# Mutating a minibinder against molybdopterin converting factor subunit 1

The starting design was a three-helix minibinder of 78 residues, modelled against molybdopterin converting factor subunit 1 from Alicyclobacillus.

Target sequence: MQLRIALFANLREHFQTRELTLTVPNGTTVAQLLPILCEEYPEAKPSLEKVMVAVNQVLVPAQTVLQETDEIALLPPVGGGSPGLEENTRLRISPVPLVVEDAYRELEDVNHGGTVLFVGTVREWTRDRQTLYLSYEAYDPMALSQMHQIQQDVERQFPGITTLQWHRIGKLTPLDIAVICGASSPHRKQAFEAASLLIERLKKEVAIWKKEVYVDGDSVWQANAQSTDVDKI

Starting design: SEEEIEKEMEAIYEIVREMYEQYKEYLKELRPMAEKLFKEMEEAMKEKDLEKVKKIKDNLFLLFWLANQEKAAEEANQ

Predicted starting complex, target first:
Amino acid sequence: MQLRIALFANLREHFQTRELTLTVPNGTTVAQLLPILCEEYPEAKPSLEKVMVAVNQVLVPAQTVLQETDEIALLPPVGGGSPGLEENTRLRISPVPLVVEDAYRELEDVNHGGTVLFVGTVREWTRDRQTLYLSYEAYDPMALSQMHQIQQDVERQFPGITTLQWHRIGKLTPLDIAVICGASSPHRKQAFEAASLLIERLKKEVAIWKKEVYVDGDSVWQANAQSTDVDKI
Amino acid sequence: SEEEIEKEMEAIYEIVREMYEQYKEYLKELRPMAEKLFKEMEEAMKEKDLEKVKKIKDNLFLLFWLANQEKAAEEANQ
């Protein structure tokens, strides 16, 4: 039987398409589908190992028997926190206030003479509008995984550096700390460069939404990947 | 406390409802799945099962993240 399989996220980028067609034996189950895909597309195996499968708009168990008329989708995994990520105190999505001194302590190293912290706070005025509060929400498992990738990349780019990324979630009012990105290094120049790179990548890549609620009304949720560079100037 | 649990569940529901209204046109084929997840969340709230509500929130946030990528892709093709 021939199946049509919708792709999302990194699978679309890998396959350069929004859907696949795959011929499988009649009676193939969800559990059997992923090995068949990995055999047909062995280079995609890392992306395929932990996907969730939806059939006709429902996340289904592995024993589900597939039919040729089924609408099949491969979705990224919905994970709880990784055990390794939970033990990484330099990555944090926090429902409670961030404390700058705690972030500094996490970056301390007897061999590092330079520490740089970027502290992002809620502004009262954005252009012509007065902020009543900000709300931040995160897709925590994906946000922490993306922050971990950023940590690995930046620490590889600057050997011997220690980095930190903490982001607040919930309601924030003006002057509340939304984010701390920091680096400590033997030399101050690399610490400045790394701290700048951390905040730029976090704002571009990490699965965090912001809703800015203004005194004069309407607001929308805006994902980090959707932020405009209007404050760039 | 039971009062704190109910307030937390209601806050979660409000957030996901707001995001659904914002993203529903970009959910495409995932929209019926999001609607089924909302029904499941409402049932979990009646049962006062905060952990199940949080798990459903994560599933909805995945769909909203995918919808956001769809929105960004459409805007890049303008």

All structures and binding outcomes described here were computed, and none was measured in an assay.

On binder helix 1, I15, M19, Q22 and Y23 gathered around the target's strand residues W209 and W221. Binder E29, in the following loop, and L30, on helix 2, met target F8, while binder M33 lay against target Q57, L59 and L75. Helix 3 set F61, L62, W65 and L66 on a largely nonpolar surface that included target P76, Y139 and M142. Salt bridges flanked this patch, from binder K57 to target E137 and from binder E70 to target R12 and R18. Each step mutated the best design so far, called the incumbent, and was judged against it.

1. With M19->Y + Q22->N + M33->L + W65->H, the predicted association with the target deteriorated, and the incumbent stayed. Binder M19, Q22 and W65 had all touched target W209 or W221, so much of the cover over those tryptophans changed at once. The variant could not be placed reliably, and no single mutation could be blamed.

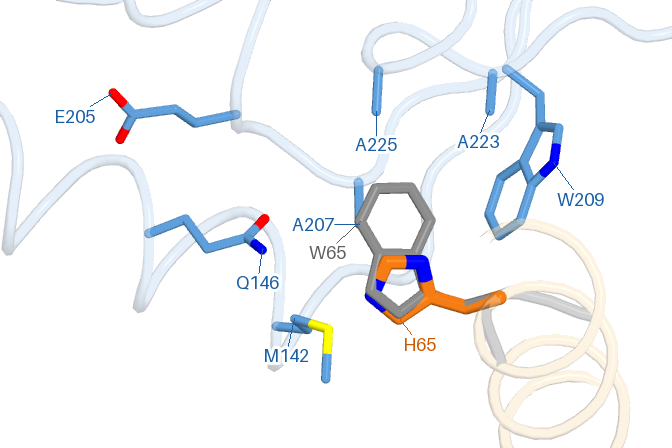
W65->H overlaid on the earlier pose, with the old side chain gray, the new one orange, and target residues including M142, A207 and W209 blue. Throughout, dashed lines are the polar contacts of just the one model drawn; the discussion ignores those that don't recur across predictions.

2. For the K57->F + D58->E variant, the computed strength of binding shrank greatly, and both mutations were dropped. On helix 3, K57 had paired with target E137 and D58 had rested against target V78. Phenylalanine removed a positive charge, whereas glutamate only lengthened an acid, but no dependable structure showed the consequences.

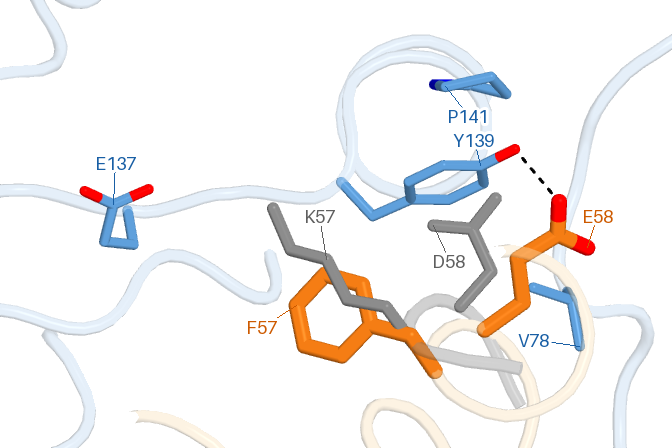
K57->F + D58->E beside target V78, E137, Y139 and P141.

3. When K57->F was made alone, predicted recognition of the target again deteriorated sharply, and the incumbent stood. The binding arrangement remained uncertain, but this mutation was sufficient for a large loss, probably because a phenyl ring could not replace the salt bridge to target E137.

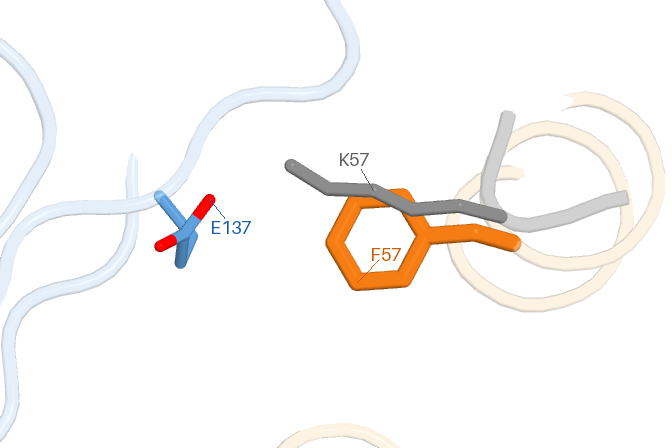
K57->F beside target E137.

4. Introduced together, Q22->Y + D58->M had little effect on predicted binding and were not kept. Binder Y22 still touched target V220 but lost glutamine's hydrogen bond to the backbone of target W221. Binder M58 left target V78 and merely grazed the loop around target Y139. Neither original contact appeared essential, although opposing effects could have cancelled.

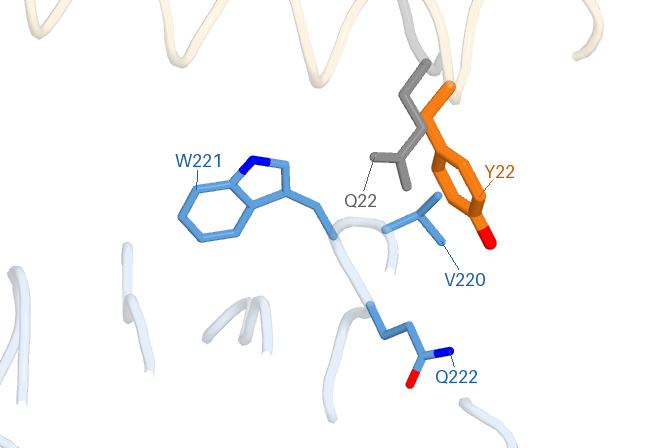
Q22->Y beside target V220, W221 and Q222.

5. With M33->L + K36->N + L62->V + N68->W, the modelled association improved, giving a new incumbent. On helix 2, the L33 backbone hydrogen-bonded to target Q57, and N36 bonded to that residue's backbone. On helix 3, the smaller V62 exchanged target Y139 for M52, and W68 spread over the target helix bearing M142, S145, Q146 and Q149, whereas asparagine had scarcely reached the target. The binder shifted, bringing its M19 and Y23 onto target M142 and breaking the salt bridge from its E18 to target K211. The credit belonged to the set as a whole.

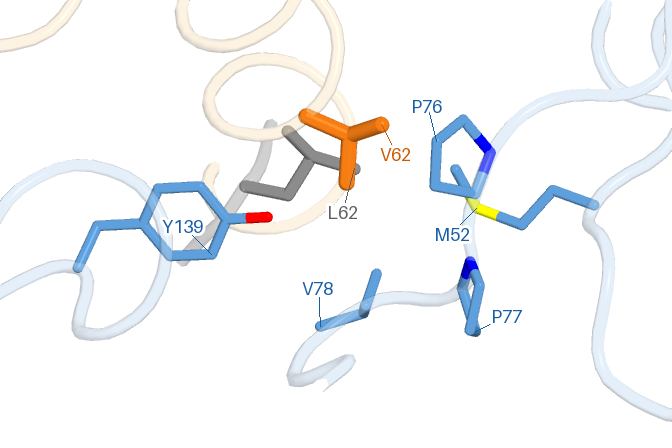
L62->V among target M52, P76, V78 and Y139.

6. For the L33->Y + F61->K variant, predicted binding strength fell steeply, and the pair was discarded. Binder L33 had fitted against target Q57 and V58, and binder F61 against target Y139 and W209. No trustworthy pose emerged, so crowding by tyrosine and burial of lysine's charge among aromatic rings remained only plausible causes.

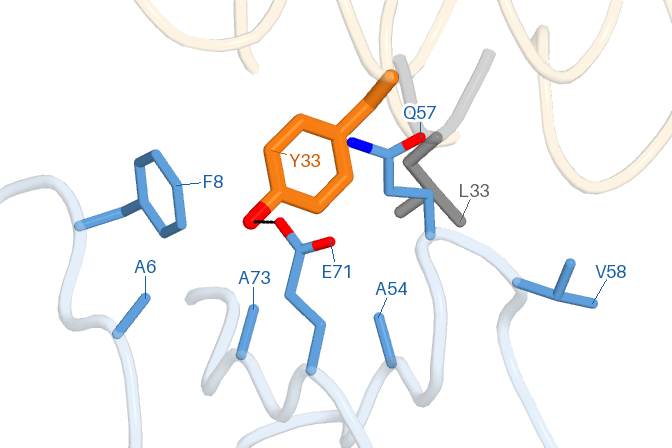
L33->Y near target F8, A54, Q57 and V58.

7. When L33->H was made, computed recognition deteriorated greatly, and leucine stayed. Histidine hydrogen-bonded to target Q57 but lost target V58. The binder moved, separating its Y23 from target Q146, its E29 from target F8 and its N36 from the target Q57 backbone. A polar ring apparently suited this site poorly.

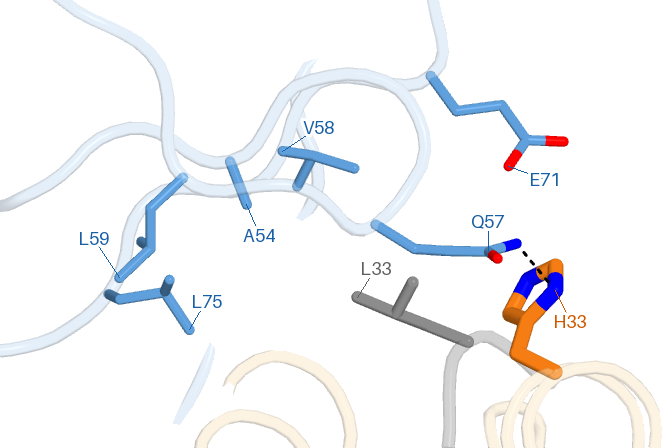
L33->H among target A54, Q57, V58, L59 and L75.

8. Introduced together, A11->L + M19->D + E29->Q + L33->N severely impaired predicted binding and were rejected. Binder A11 had touched target W221, and binder E29 had paired with target R12. Aspartate put a charge where methionine had met target M142 and W209, and asparagine made position 33 polar. Any of these changes might have hurt, and the modelled complex was too uncertain to distinguish them.

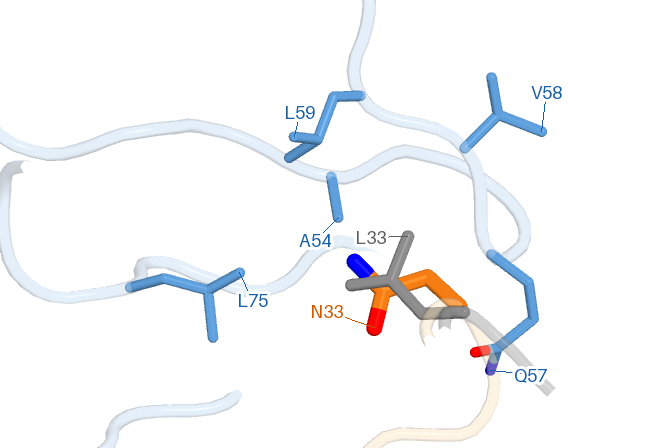
L33->N overlaid on the earlier pose, near target Q57, V58 and L59.

9. With V62->L + L63->G, the modelled association weakened greatly, leaving the incumbent in place. Binder L62 regained target Y139 but lost V78, and binder G63 gave up the contact with target L75. The pose shifted, and helix 1 recovered several of its starting contacts. Either the extra bulk at position 62 or glycine, which tends to destabilize helices, could have been responsible.

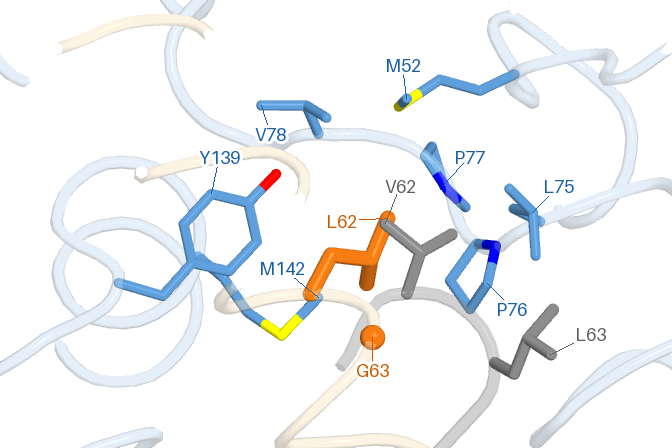
V62->L + L63->G near target M52, L75, P76, V78 and Y139.

10. For the L66->W + E70->Q variant, computed binding strength shrank, and neither helix 3 mutation was retained. Tryptophan kept target A9 and P76 but lost F8, while neutral glutamine gave up the salt bridges to target R12 and R18. The backbone hydrogen bond from binder L33 to target Q57 also disappeared. Added bulk and lost charge were both reasonable suspects.

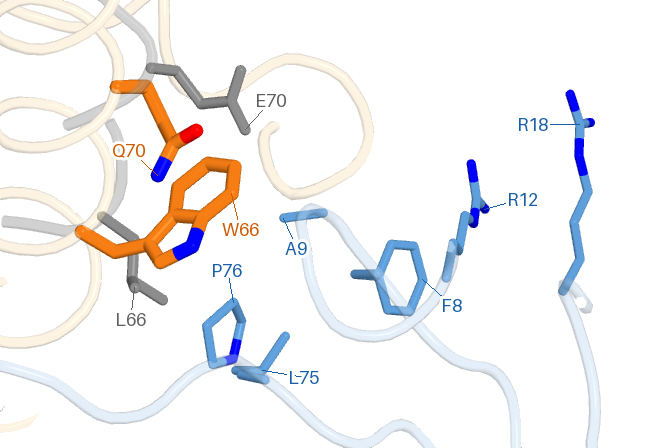
L66->W + E70->Q near target F8, A9, R12, R18 and P76.

11. When L33->M restored the starting residue, predicted recognition deteriorated, so leucine remained. Methionine kept the backbone hydrogen bond to target Q57 and reached target A54 and L75, but binder L30 and L63 both lost touch with target L75. The longer side chain seemed to gain its contacts at its neighbours' expense.

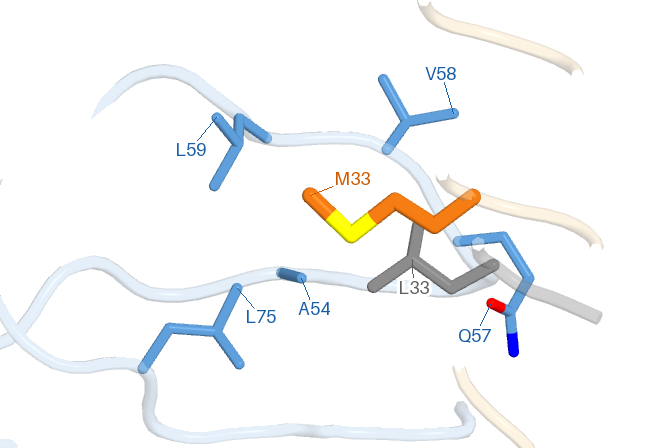
L33->M among target A54, Q57, V58 and L75.

12. Introduced alone, M19->Y improved predicted binding and entered the incumbent. This helix 1 position kept target M142 and exchanged target W209 for A207. A rigid aromatic ring may have filled that nonpolar patch better, though the contacts did not settle the matter. The same mutation had been in the losing set of step 1, with other partners and before the binder shifted.

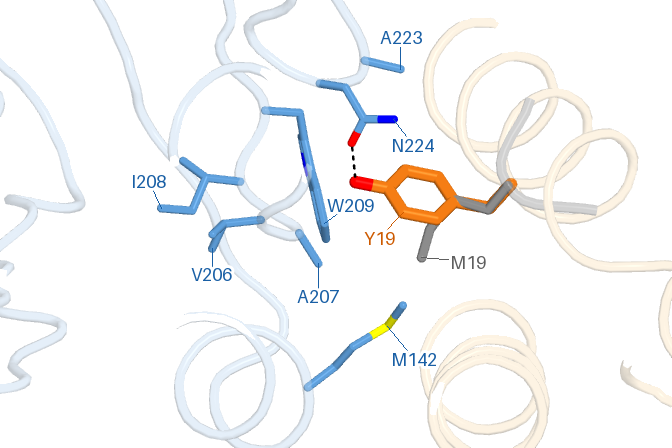
M19->Y beside target M142, A207 and W209.

13. With A11->G + W65->H, the computed association improved, and both mutations were carried forward. On helix 1, G11 only brushed target W221, which binder I15 now contacted. Binder H65 preserved tryptophan's hydrogen bond to target S145 and its contacts with target P141 and M142, while losing Y139 and gaining G81. The smaller ring may have fitted more comfortably here, but neither mutation was tested alone.

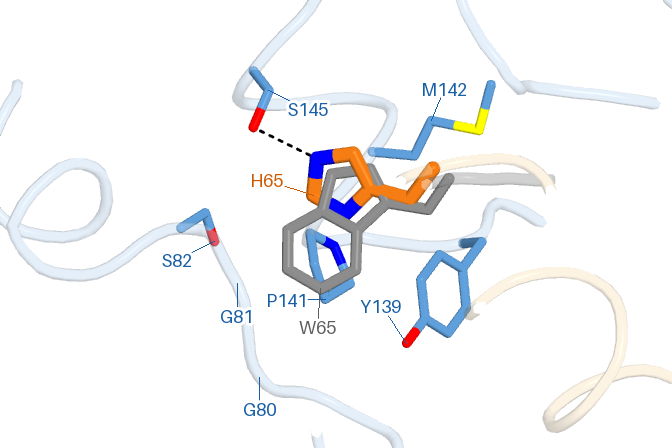
W65->H among target G81, Y139, P141, M142 and S145.

14. For the E29->A variant, predicted binding strength persisted at about the same level, and the incumbent was retained. This loop position lost its contact with target F8 and its salt bridge to target R12, but its backbone hydrogen-bonded to target Q57. Either the exchange was even or the original contacts contributed little.

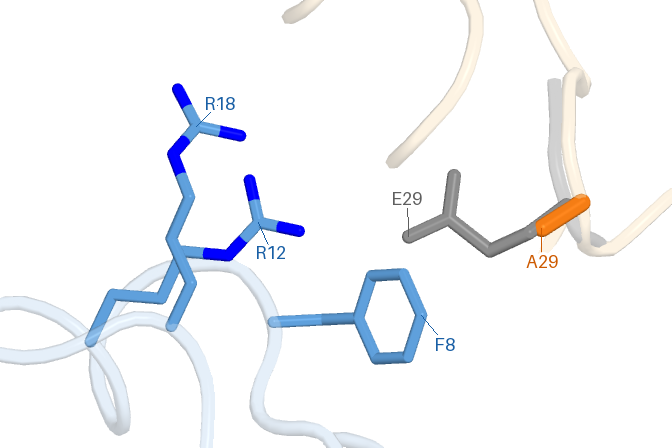
E29->A near target F8, R12 and R18.

15. When Q22->L was made, modelled recognition continued essentially unaltered, and glutamine was kept. Leucine lost the hydrogen bond to target Q226 and found no lasting partner. That bond was presumably worth little, as often happens where water competes for polar groups.

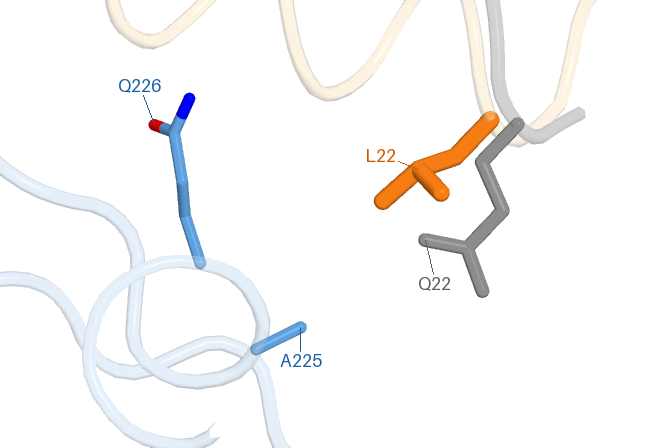
Q22->L near target A225 and Q226.

16. Introduced together, L30->V + H65->N impaired predicted binding and were set aside. Binder V30 still reached target F8 but no longer L75. Binder N65 retained only target M142 and lost the hydrogen bond to target S145. Both side chains had become smaller, which suggested that one or both sites were underfilled.

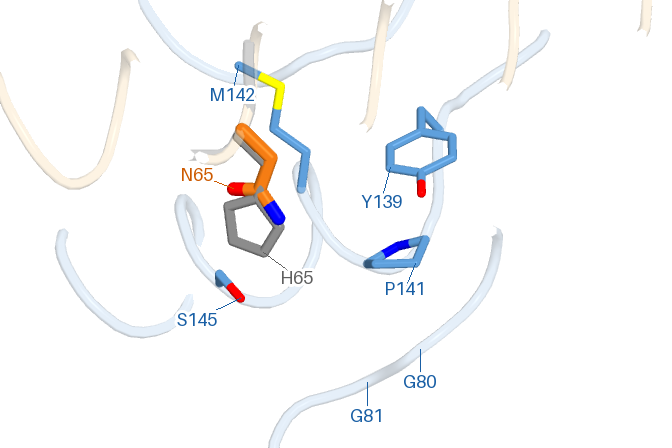
H65->N among target G81, P141, M142 and S145.

The best design was the incumbent from step 13, which was predicted to bind far better than the start and had a confidently modelled interface. It carried A11->G + M19->Y + M33->L + K36->N + L62->V + W65->H + N68->W.

Final design: SEEEIEKEMEGIYEIVREYYEQYKEYLKELRPLAENLFKEMEEAMKEKDLEKVKKIKDNLFVLFHLAWQEKAAEEANQ

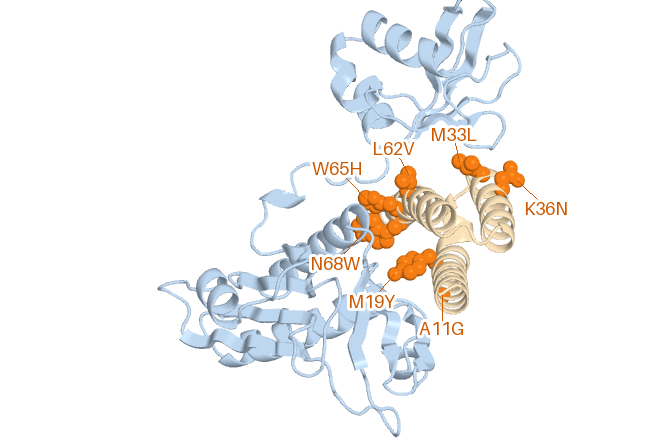
The final complex, with the target pale blue, the binder pale orange, and side chains that differ from the start as orange spheres.

The predictions favored a binder that surrounded target M142 with rings, namely Y23, F64, H65 and W68, with H65 also hydrogen-bonding to target S145. Nearby, tyrosine outperformed methionine at binder position 19, against target A207, while binder I15 and F61 covered target W209. The surface around target F8, L75 and P76 was served by aliphatic side chains at binder L30, V62, L63 and L66. At binder position 33, beside target Q57 and V58, leucine was preferred to methionine and strongly preferred to histidine, and the neighbouring N36 supplied a hydrogen bond.

Binder positions 22 and 29 tolerated the loss of their polar side-chain contacts. K57->F, by contrast, was strongly disfavored in the starting design, although the retained lysine's salt bridge was absent from the final interface. On the weaker evidence of combined mutations, the predictions also argued against charges at binder positions 19 and 61, glycine at 63, tryptophan at 66, smaller side chains than L30 and H65, and neutralizing E70.